# Interface mutations in a minibinder designed against GldH

The binder covered a surface of the Chitinophagaceae gliding motility lipoprotein GldH where loops and strands present aromatic side chains among polar and positively charged ones. The binder was a 74-residue miniprotein with three helices. All structures and outcomes described here were computed, and none was measured experimentally.

Target sequence: MKAYLPLKNYGFIFVAIMGISTWLAACTRLDVFEKNTVIPNNQWSFALQPAVDFVIADTTASYNVFIVLRHTDAYRYNNLWLNVGTQAPGDKTRFNKFELVLGTDATGWQGTGMDDIWEVRKLITNGPVRFNKAGNYRFTLAQIMRENPLPNIMSVGIRVEKAR

Starting binder sequence: QPPTDEELDQFMAENMDLLIEFLKEIKQNGGALPDDVDELVENSDELTQEEKEDLAKDYLRDNYWIMEYLKEQQ

Backbone model:
């Protein structure tokens, strides 16, 4: 067997690397999507409504949808009220209000804390759901606390996971 | 505390332009508007004050904390 392989061997290695990269990317896109938006200066205004777009290709799969929130220890409320816009392909946007419980005086902050920062992942679907249409879905997130800007919110986003 | 119809009417008479500019800012930032106020923003130059009020009323009732915010911007 030849120990040396010429230019053909470089082409084979390149194809293998591209194949692996494509396979890993496809796996990630099929199972989990997450996008978070940084809130400028940790000051969330009424007029800032981060939008998240994602694509559903498999209408037979079920999914769990989460709001992902990062806030500081200085956040002054135990909850966060959101108005969530949801737009299916070709449809009008529908709006739903959600209360996210972030902690209690007795139990402290929910989620994962490091230093002065807390991250929570809050399920907003009632069990796994199917998306009836293939295509682009758009979510918008508006804070509807009675304070503008709402301080101490660092980022907000949507996570979509394929359910087992 | 939800506003009375009188409070809504007074707000809209005095602050309709502020409301429209706020709604335009939401759209400029990539947000979504309910259909009635989306029409308000898109067609504001063509609408009478009464038509604007008919389109804005439910939004303000459902989002009444916006009224307090907008009053403070004066």
């Amino acid at each position: 067997m030849k120990a040396y392989l010429p230019l053909k061997n470089y082409g084979f290695i390149f194809v293998a690397i591209m194949g692996i990269s494509t396979w890993l990317a496809a796996c990630t896109r099929l199972d989990v999507f997450e996008k978070n938006t940084v809130i400028p200066n940790n000051q969330w205004s009424f007029a800032l409504q981060p939008a998240v777009d994602f694509v559903i290709a498999d209408t037979t799969a079920s999914y769990n949808v989460f709001i992902v929130l990062r806030h500081t220890d200085a956040y002054r409320y135990n909850n966060l009220w959101l108005n969530v816009g949801t737009q299916a392909p070709g449809d009008k946007t529908r709006f739903n209000k959600f209360e996210l419980v972030l902690g209690t005086d007795a139990t402290g902050w929910q989620g994962t804390g490091m230093d002065d920062i807390w991250e929570v992942r809050k399920l907003i679907t009632n069990g796994p759901v199917r998306f009836n249409k293939a295509g682009n879905y758009r979510f918008t997130l508006a804070q509807i606390m009675r304070e503008n800007p709402l301080p101490n919110i660092m980022s907000v986003g949507i996570r979509v996971e394929k359910a087992r | 505390q939800p506003p009375t119809d009188e409070e809504l009417d007074q707000f809209m008479a005095e602050n309709m332009d502020l409301l429209i500019e706020f709604l335009k800012e939401i759209k400029q930032n990539g947000g979504a508007l309910p259909d009635d106020v989306d029409e308000l923003v898109e067609n504001s130059d063509e609408l009478t004050q009464e038509e604007k009020e008919d389109l804005a009323k439910d939004y303000l009732r459902d989002n009444y904390w916006i009224m307090e915010y907008l009053k403070e911007q004066q």

In the starting model, binder helices 1 and 3 met the target loop carrying F46 and A47, and helix 3 also reached target K97, I144, R146 and N148. The segment following helix 1 lay against target K92, T93, F95 and R138. Each step mutated the working design, meaning the best-ranked sequence up to that point.

## The helices and loop facing target F46 and K92

Step 1 combined F22->M in helix 1 with I66->A in helix 3. Binder F22 had rested against target F46 and A47, and binder I66 against F46. The pair was predicted to be strongly deleterious and was discarded. The variant could not be placed reliably on the target. Both mutations probably thinned the packing around F46, although their effects could not be separated.

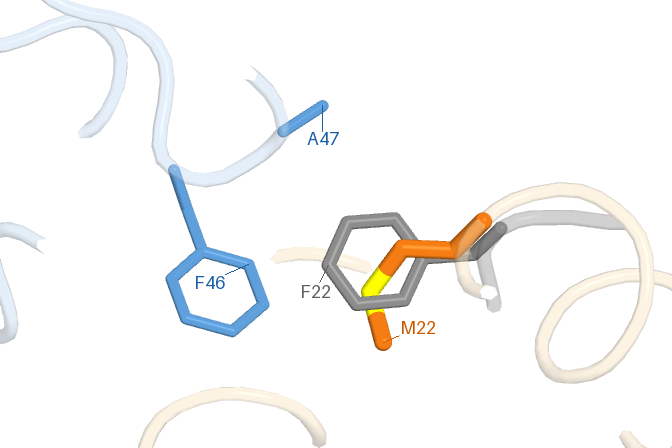
Binder F22->M beside target F46 and A47, with the old side chain in gray, the new one in orange and target residues in blue. Dashes in these pictures mark polar contacts in a single prediction; the text goes by what most predictions agree on, which may be fewer bonds.

Step 2 introduced G30->Y in the loop after helix 1, where the glycine backbone had hydrogen-bonded to target R138. The variant ranked far worse than the starting design, and its position on the target was uncertain. Glycine allows backbone angles that other residues adopt poorly, so tyrosine may have distorted the turn or crowded the target.

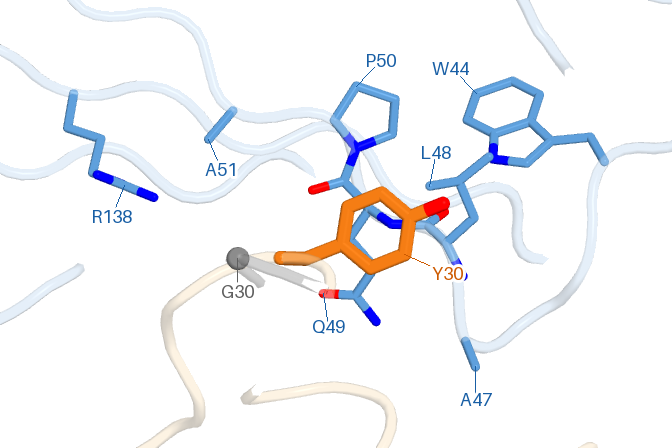
Binder G30->Y, overlaid on the earlier design's pose, near target A47, L48, Q49 and R138.

Step 3 paired D35->P in helix 2 with I66->M. Binder D35 had formed a salt bridge with target K92, while I66 had touched target F46. Predicted binding was greatly reduced, and neither mutation was kept. No dependable model of the complex emerged. Proline removed a charge complementary to K92, and flexible methionine may have fitted F46 less well; either could have been responsible.

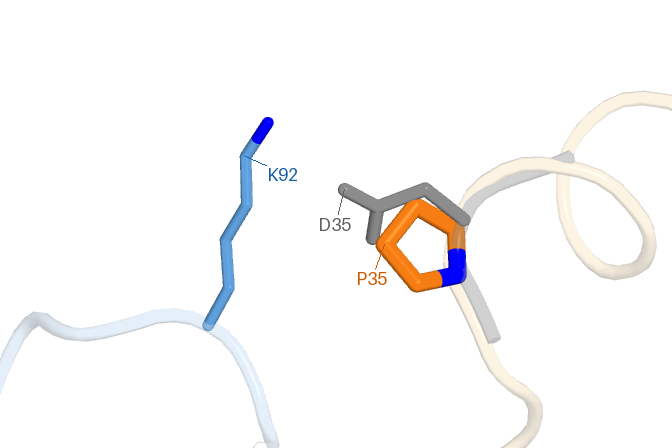
Binder D35->P near target K92, with the variant superimposed on the earlier design's pose.

## Helix 2, away from the contact surface

Step 4 made D45->E at a binder position with no persistent target contact. The mutation was computed to be favorable and entered the working design. E45 also lacked a lasting contact, so the interface did not explain the gain. Glutamate retains the charge and generally suits helices better than aspartate, which may have stabilized helix 2.

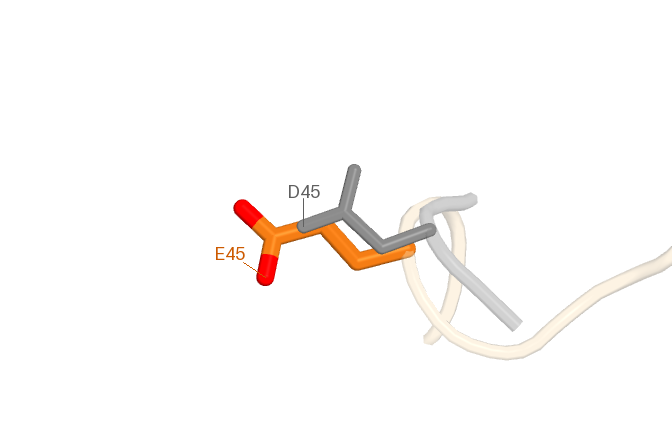
Binder D45->E, with no target residue close enough to be drawn.

## Helices 1 and 3 around the target loops

Step 5 combined N29->Q with W65->F. Binder N29 had hydrogen-bonded to the backbone of target A47, and W65 had lain against target F46, I144 and R146. The variant underperformed badly in silico and was dropped. Its contacts could not be assigned with confidence. The longer glutamine may have misplaced the hydrogen-bonding amide, while phenylalanine lacked the polar NH of tryptophan.

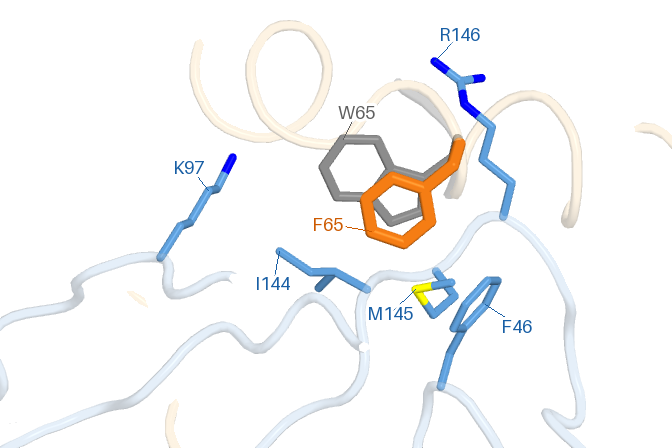
Binder W65->F among target F46, K97, I144, M145 and R146.

Step 6 tested Y69->H in helix 3. In the working design, this tyrosine touched target F46 and N148 and hydrogen-bonded to the latter. The mutation ranked worse, so tyrosine stayed. Histidine kept the same partners and the hydrogen bond, leaving no obvious cause, although its ring may have fitted them less closely.

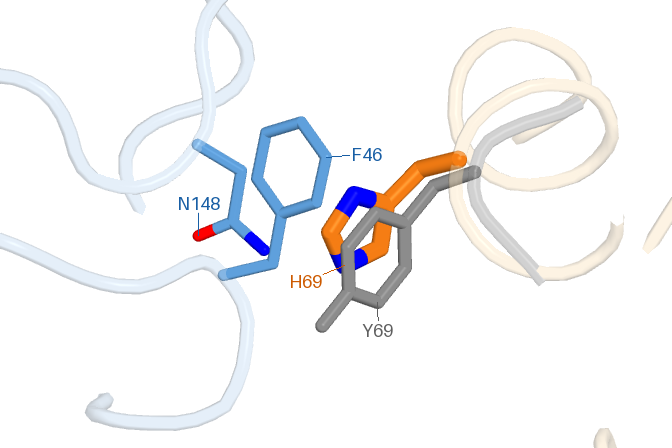
Binder Y69->H next to target F46 and N148.

In step 7, F22->I alone replaced the binder ring that contacted target F46 and A47. It was computed to be highly unfavorable and was not retained. No reliable bound arrangement was found. Together with step 1, this suggested that hydrophobicity alone was insufficient at position 22, and that a flat aromatic ring better complemented F46.

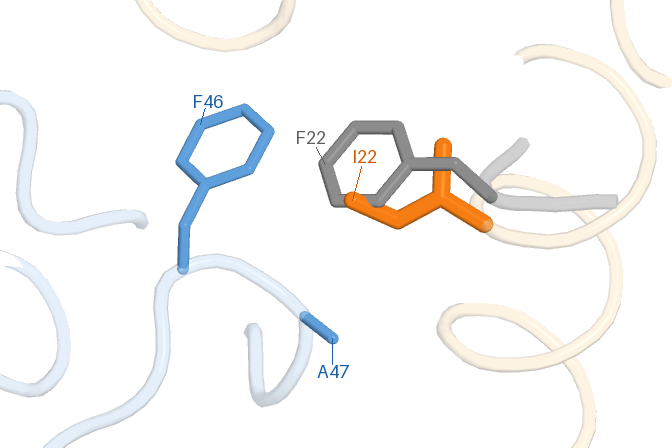
Binder F22->I facing target F46 and A47.

Step 8 shortened a helix 1 residue that had no sustained target contact, through L18->A. Predicted binding was reduced, and leucine was kept. Alanine likewise made no sustained contact, but elsewhere binder A32 lost its packing against target F95. The leucine may have supported the fold that positioned this binder loop.

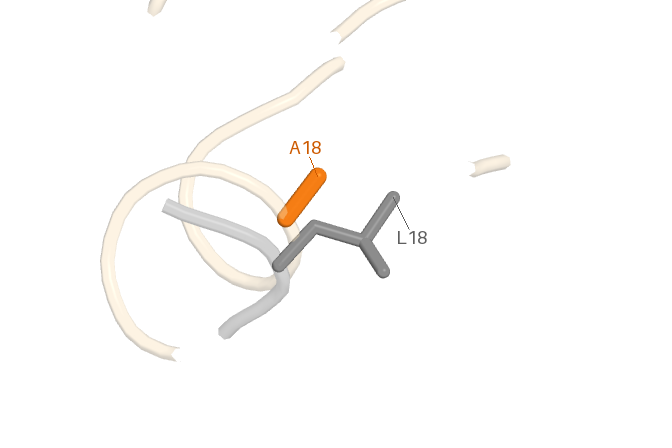
Binder L18->A, with no target residue near enough to appear.

Step 9 joined T48->S with W65->Q. Binder T48 sat in a loop without a stable target partner, whereas W65 contacted target F46, I144 and R146. The pair was predicted to be beneficial, and both mutations were carried forward. S48 remained without a partner, and Q65 touched the same residues as tryptophan had. Hydrogen bonds from binder Y64 to target R146 and from binder Y69 to target N148 disappeared, so the contacts did not account for the gain. A flexible amide may have suited this partly polar site, but the serine could also have contributed.

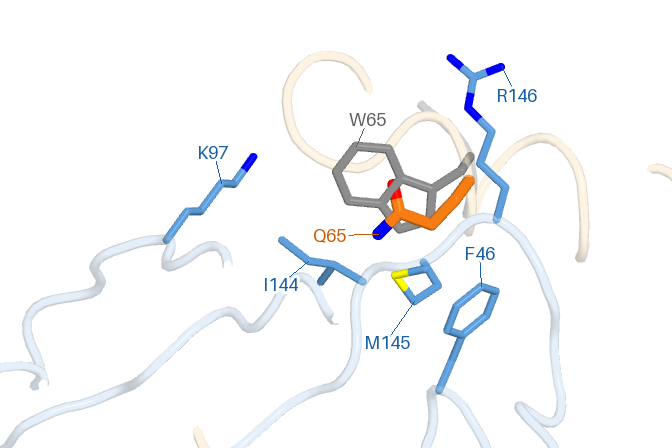
Binder W65->Q with target F46, K97, I144, M145 and R146.

Step 10 removed a negative charge from helix 1 through E21->Q, at a position with no regular target contact. The mutation was predicted to be neutral, and the working design stayed as it was. Glutamine did not engage the target either, suggesting that this charge mattered little.

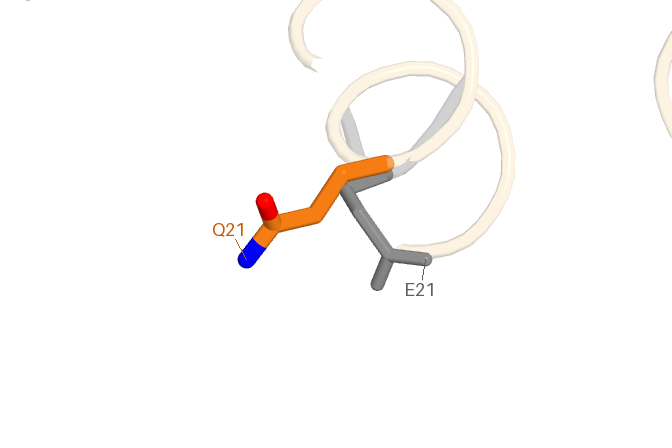
Binder E21->Q, with no target residue within drawing distance.

Step 11 combined I26->V in helix 1 with L33->F in the following loop. Binder I26 had packed against target A47 and Q49, while L33 only grazed target F95. The variant ranked far worse and was set aside. Both new residues kept those contacts, and binder Y64 gained packing against target R146. However, binder A32 lost the backbone hydrogen bond to target Q49 and the contacts with F95 and T140 that it had in the working design. A smaller residue at 26, a bulkier one at 33, or both may have displaced the loop.

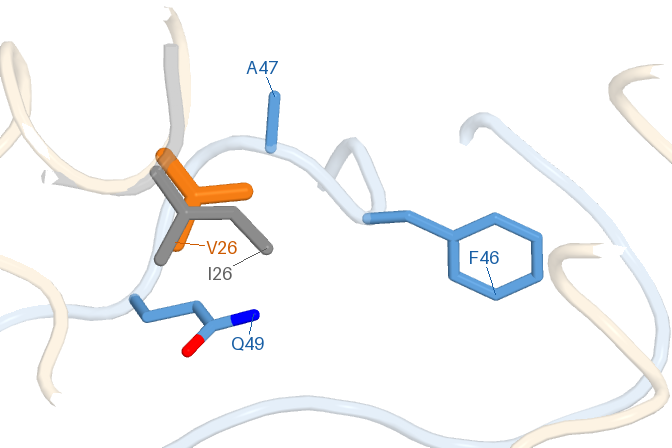
Binder I26->V beside target F46, A47 and Q49.

Step 12 applied Q65->F to the binder glutamine lying against target F46, I144 and R146. Predicted binding was sharply reduced, so glutamine remained. Phenylalanine reached the same partners, but binder A32 lost its hydrogen bond to target Q49 and its packing against T140. Glutamine and tryptophan can both donate a side-chain hydrogen bond, so the site may disfavor a wholly nonpolar ring. The result also suggested that F65 had contributed to the outcome of step 5.

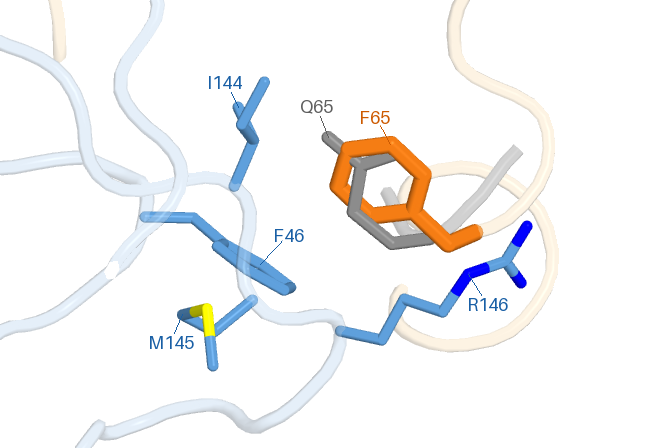
Binder Q65->F against target F46, I144, M145 and R146.

Step 13 introduced I66->T and Y69->Q on neighboring turns of helix 3. Both original residues had touched target F46, and Y69 had also touched N148. The variant outperformed the working design in silico and replaced it. T66 and Q69 both stayed against F46, and Q69 now met target R146 in place of N148.

The binder also shifted on the target. Its A32 gained packing against target R138, its P34 reached target T93, and its D36 formed a salt bridge with target K92. The backbone hydrogen bonds from binder G30 to R138 and binder A32 to Q49 were lost, as was the contact of A32 with F95. The smaller, polar side chains may have allowed a better overall seating, but neither mutation could be credited alone.

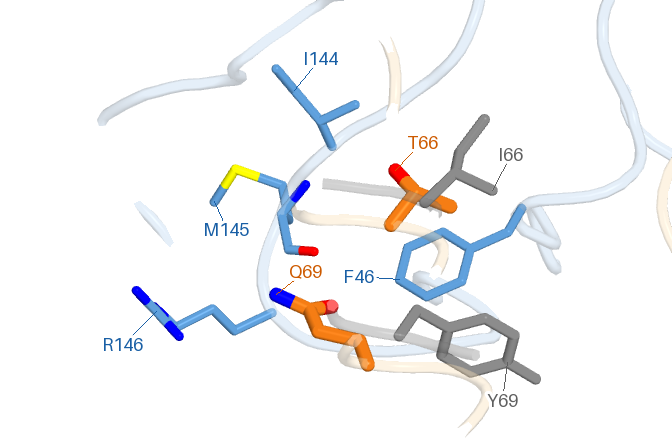
Binder Y69->Q and I66->T near target F46, I144, M145 and R146, with the old binder overlaid on the new pose.

Step 14 placed a charge at a binder position touching target F46, through T66->D. This was predicted to be severely deleterious, and threonine was retained. The model gave no trustworthy placement for the variant. Threonine and isoleucine both offer nonpolar carbon to the F46 ring, whereas aspartate would probably have paid a large penalty for shedding water there.

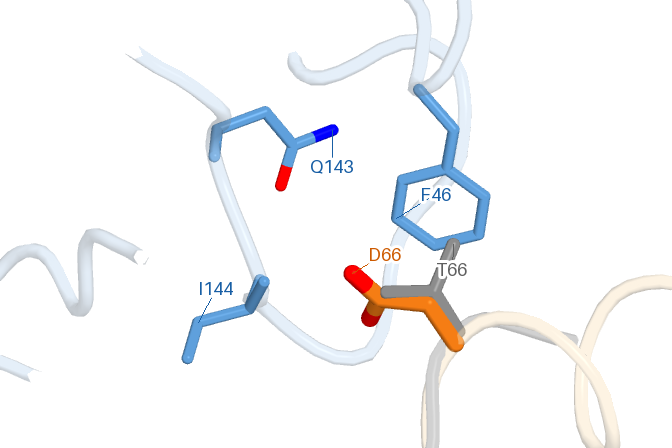
Binder T66->D, superimposed on the earlier design's pose, near target F46, Q143 and I144.

## The target surface around N83, K92 and F95

Step 15 combined N29->L with D62->M. Binder N29 had hydrogen-bonded to the backbone of target A47 and touched L48. In helix 3, binder D62 had rested on target F95 and hydrogen-bonded through its own backbone to target N83. The pair was computed to be very unfavorable and was rejected, with the bound arrangement left uncertain. Leucine could not supply the side-chain hydrogen bond of asparagine, a plausible cause, although the loss of charge at position 62 may also have mattered.

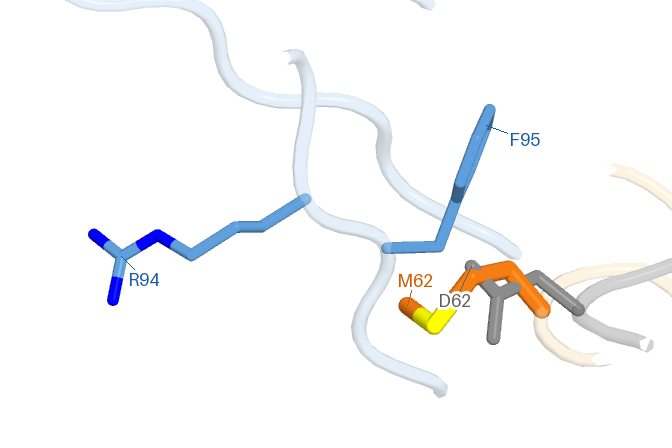
Binder D62->M near target R94 and F95, with the variant placed on the earlier design's pose.

Step 16 made D58->L in helix 3, where the aspartate formed a salt bridge with target K92. The variant ranked worse and was not adopted. Leucine made no lasting target contact. Binder Y59 also lost its packing against target F95, and binder Q65 lost its hydrogen bond to the backbone of target I144. The salt bridge therefore seemed to help hold helix 3 in place.

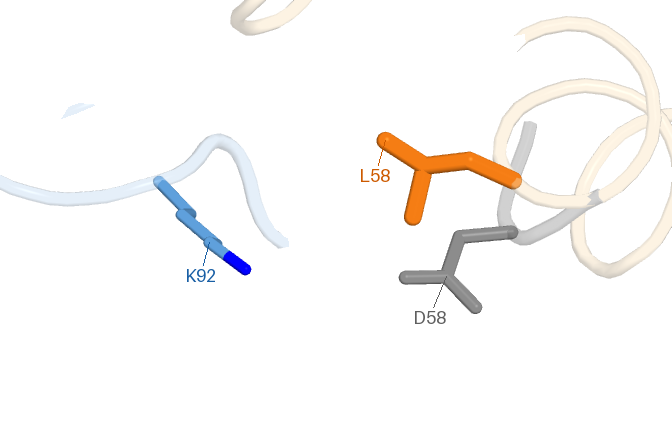
Binder D58->L beside target K92.

## The interface as a whole

The best design overall came from step 13 and carried D45->E, T48->S, W65->Q, I66->T and Y69->Q. It ranked far better than the starting design, and its interface was predicted with confidence.

Final binder sequence: QPPTDEELDQFMAENMDLLIEFLKEIKQNGGALPDDVDELVENSEELSQEEKEDLAKDYLRDNYQTMEQLKEQQ

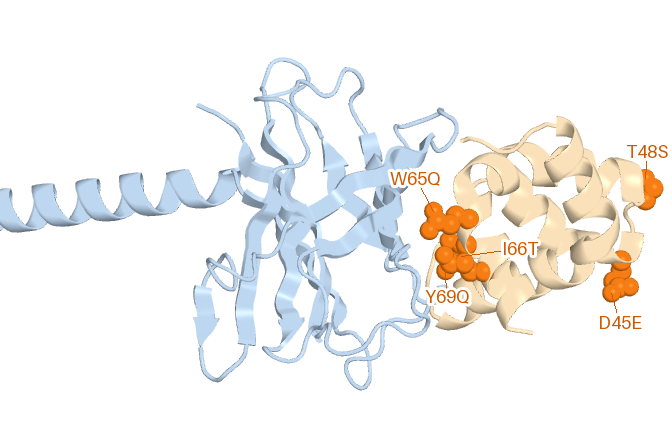
The whole final complex, with the target in pale blue, the binder in pale orange and side chains that differ from the start as orange spheres.

The predictions favored a binder that surrounded target F46 with an aromatic ring at position 22 and uncharged side chains such as T66, Q69 and L70. Binder E25 and I26 covered the adjacent target A47, whose backbone accepted a hydrogen bond from the short amide of N29. At position 65, the preference was for glutamine, able to hydrogen-bond to the backbone of target I144. Elsewhere, binder P34, Y59 and D62 lay against target F95, and D62 and N63 hydrogen-bonded to target N83. Acidic binder residues at 36 and 58 paired with target K92. Away from the target, leucine at 18 and glutamate at 45 were preferred.

Single mutations argued against isoleucine at binder position 22, tyrosine in place of G30, phenylalanine at 65, a negative charge at 66, histidine at 69 and a hydrophobic replacement for D58. Evidence against changes at 26, 29, 33, 35 and 62 was less direct because it came only from pairs. Overall, the predictions favored close packing around the target's F46 and F95 rings, bordered by matched polar and charged groups, over added hydrophobic bulk.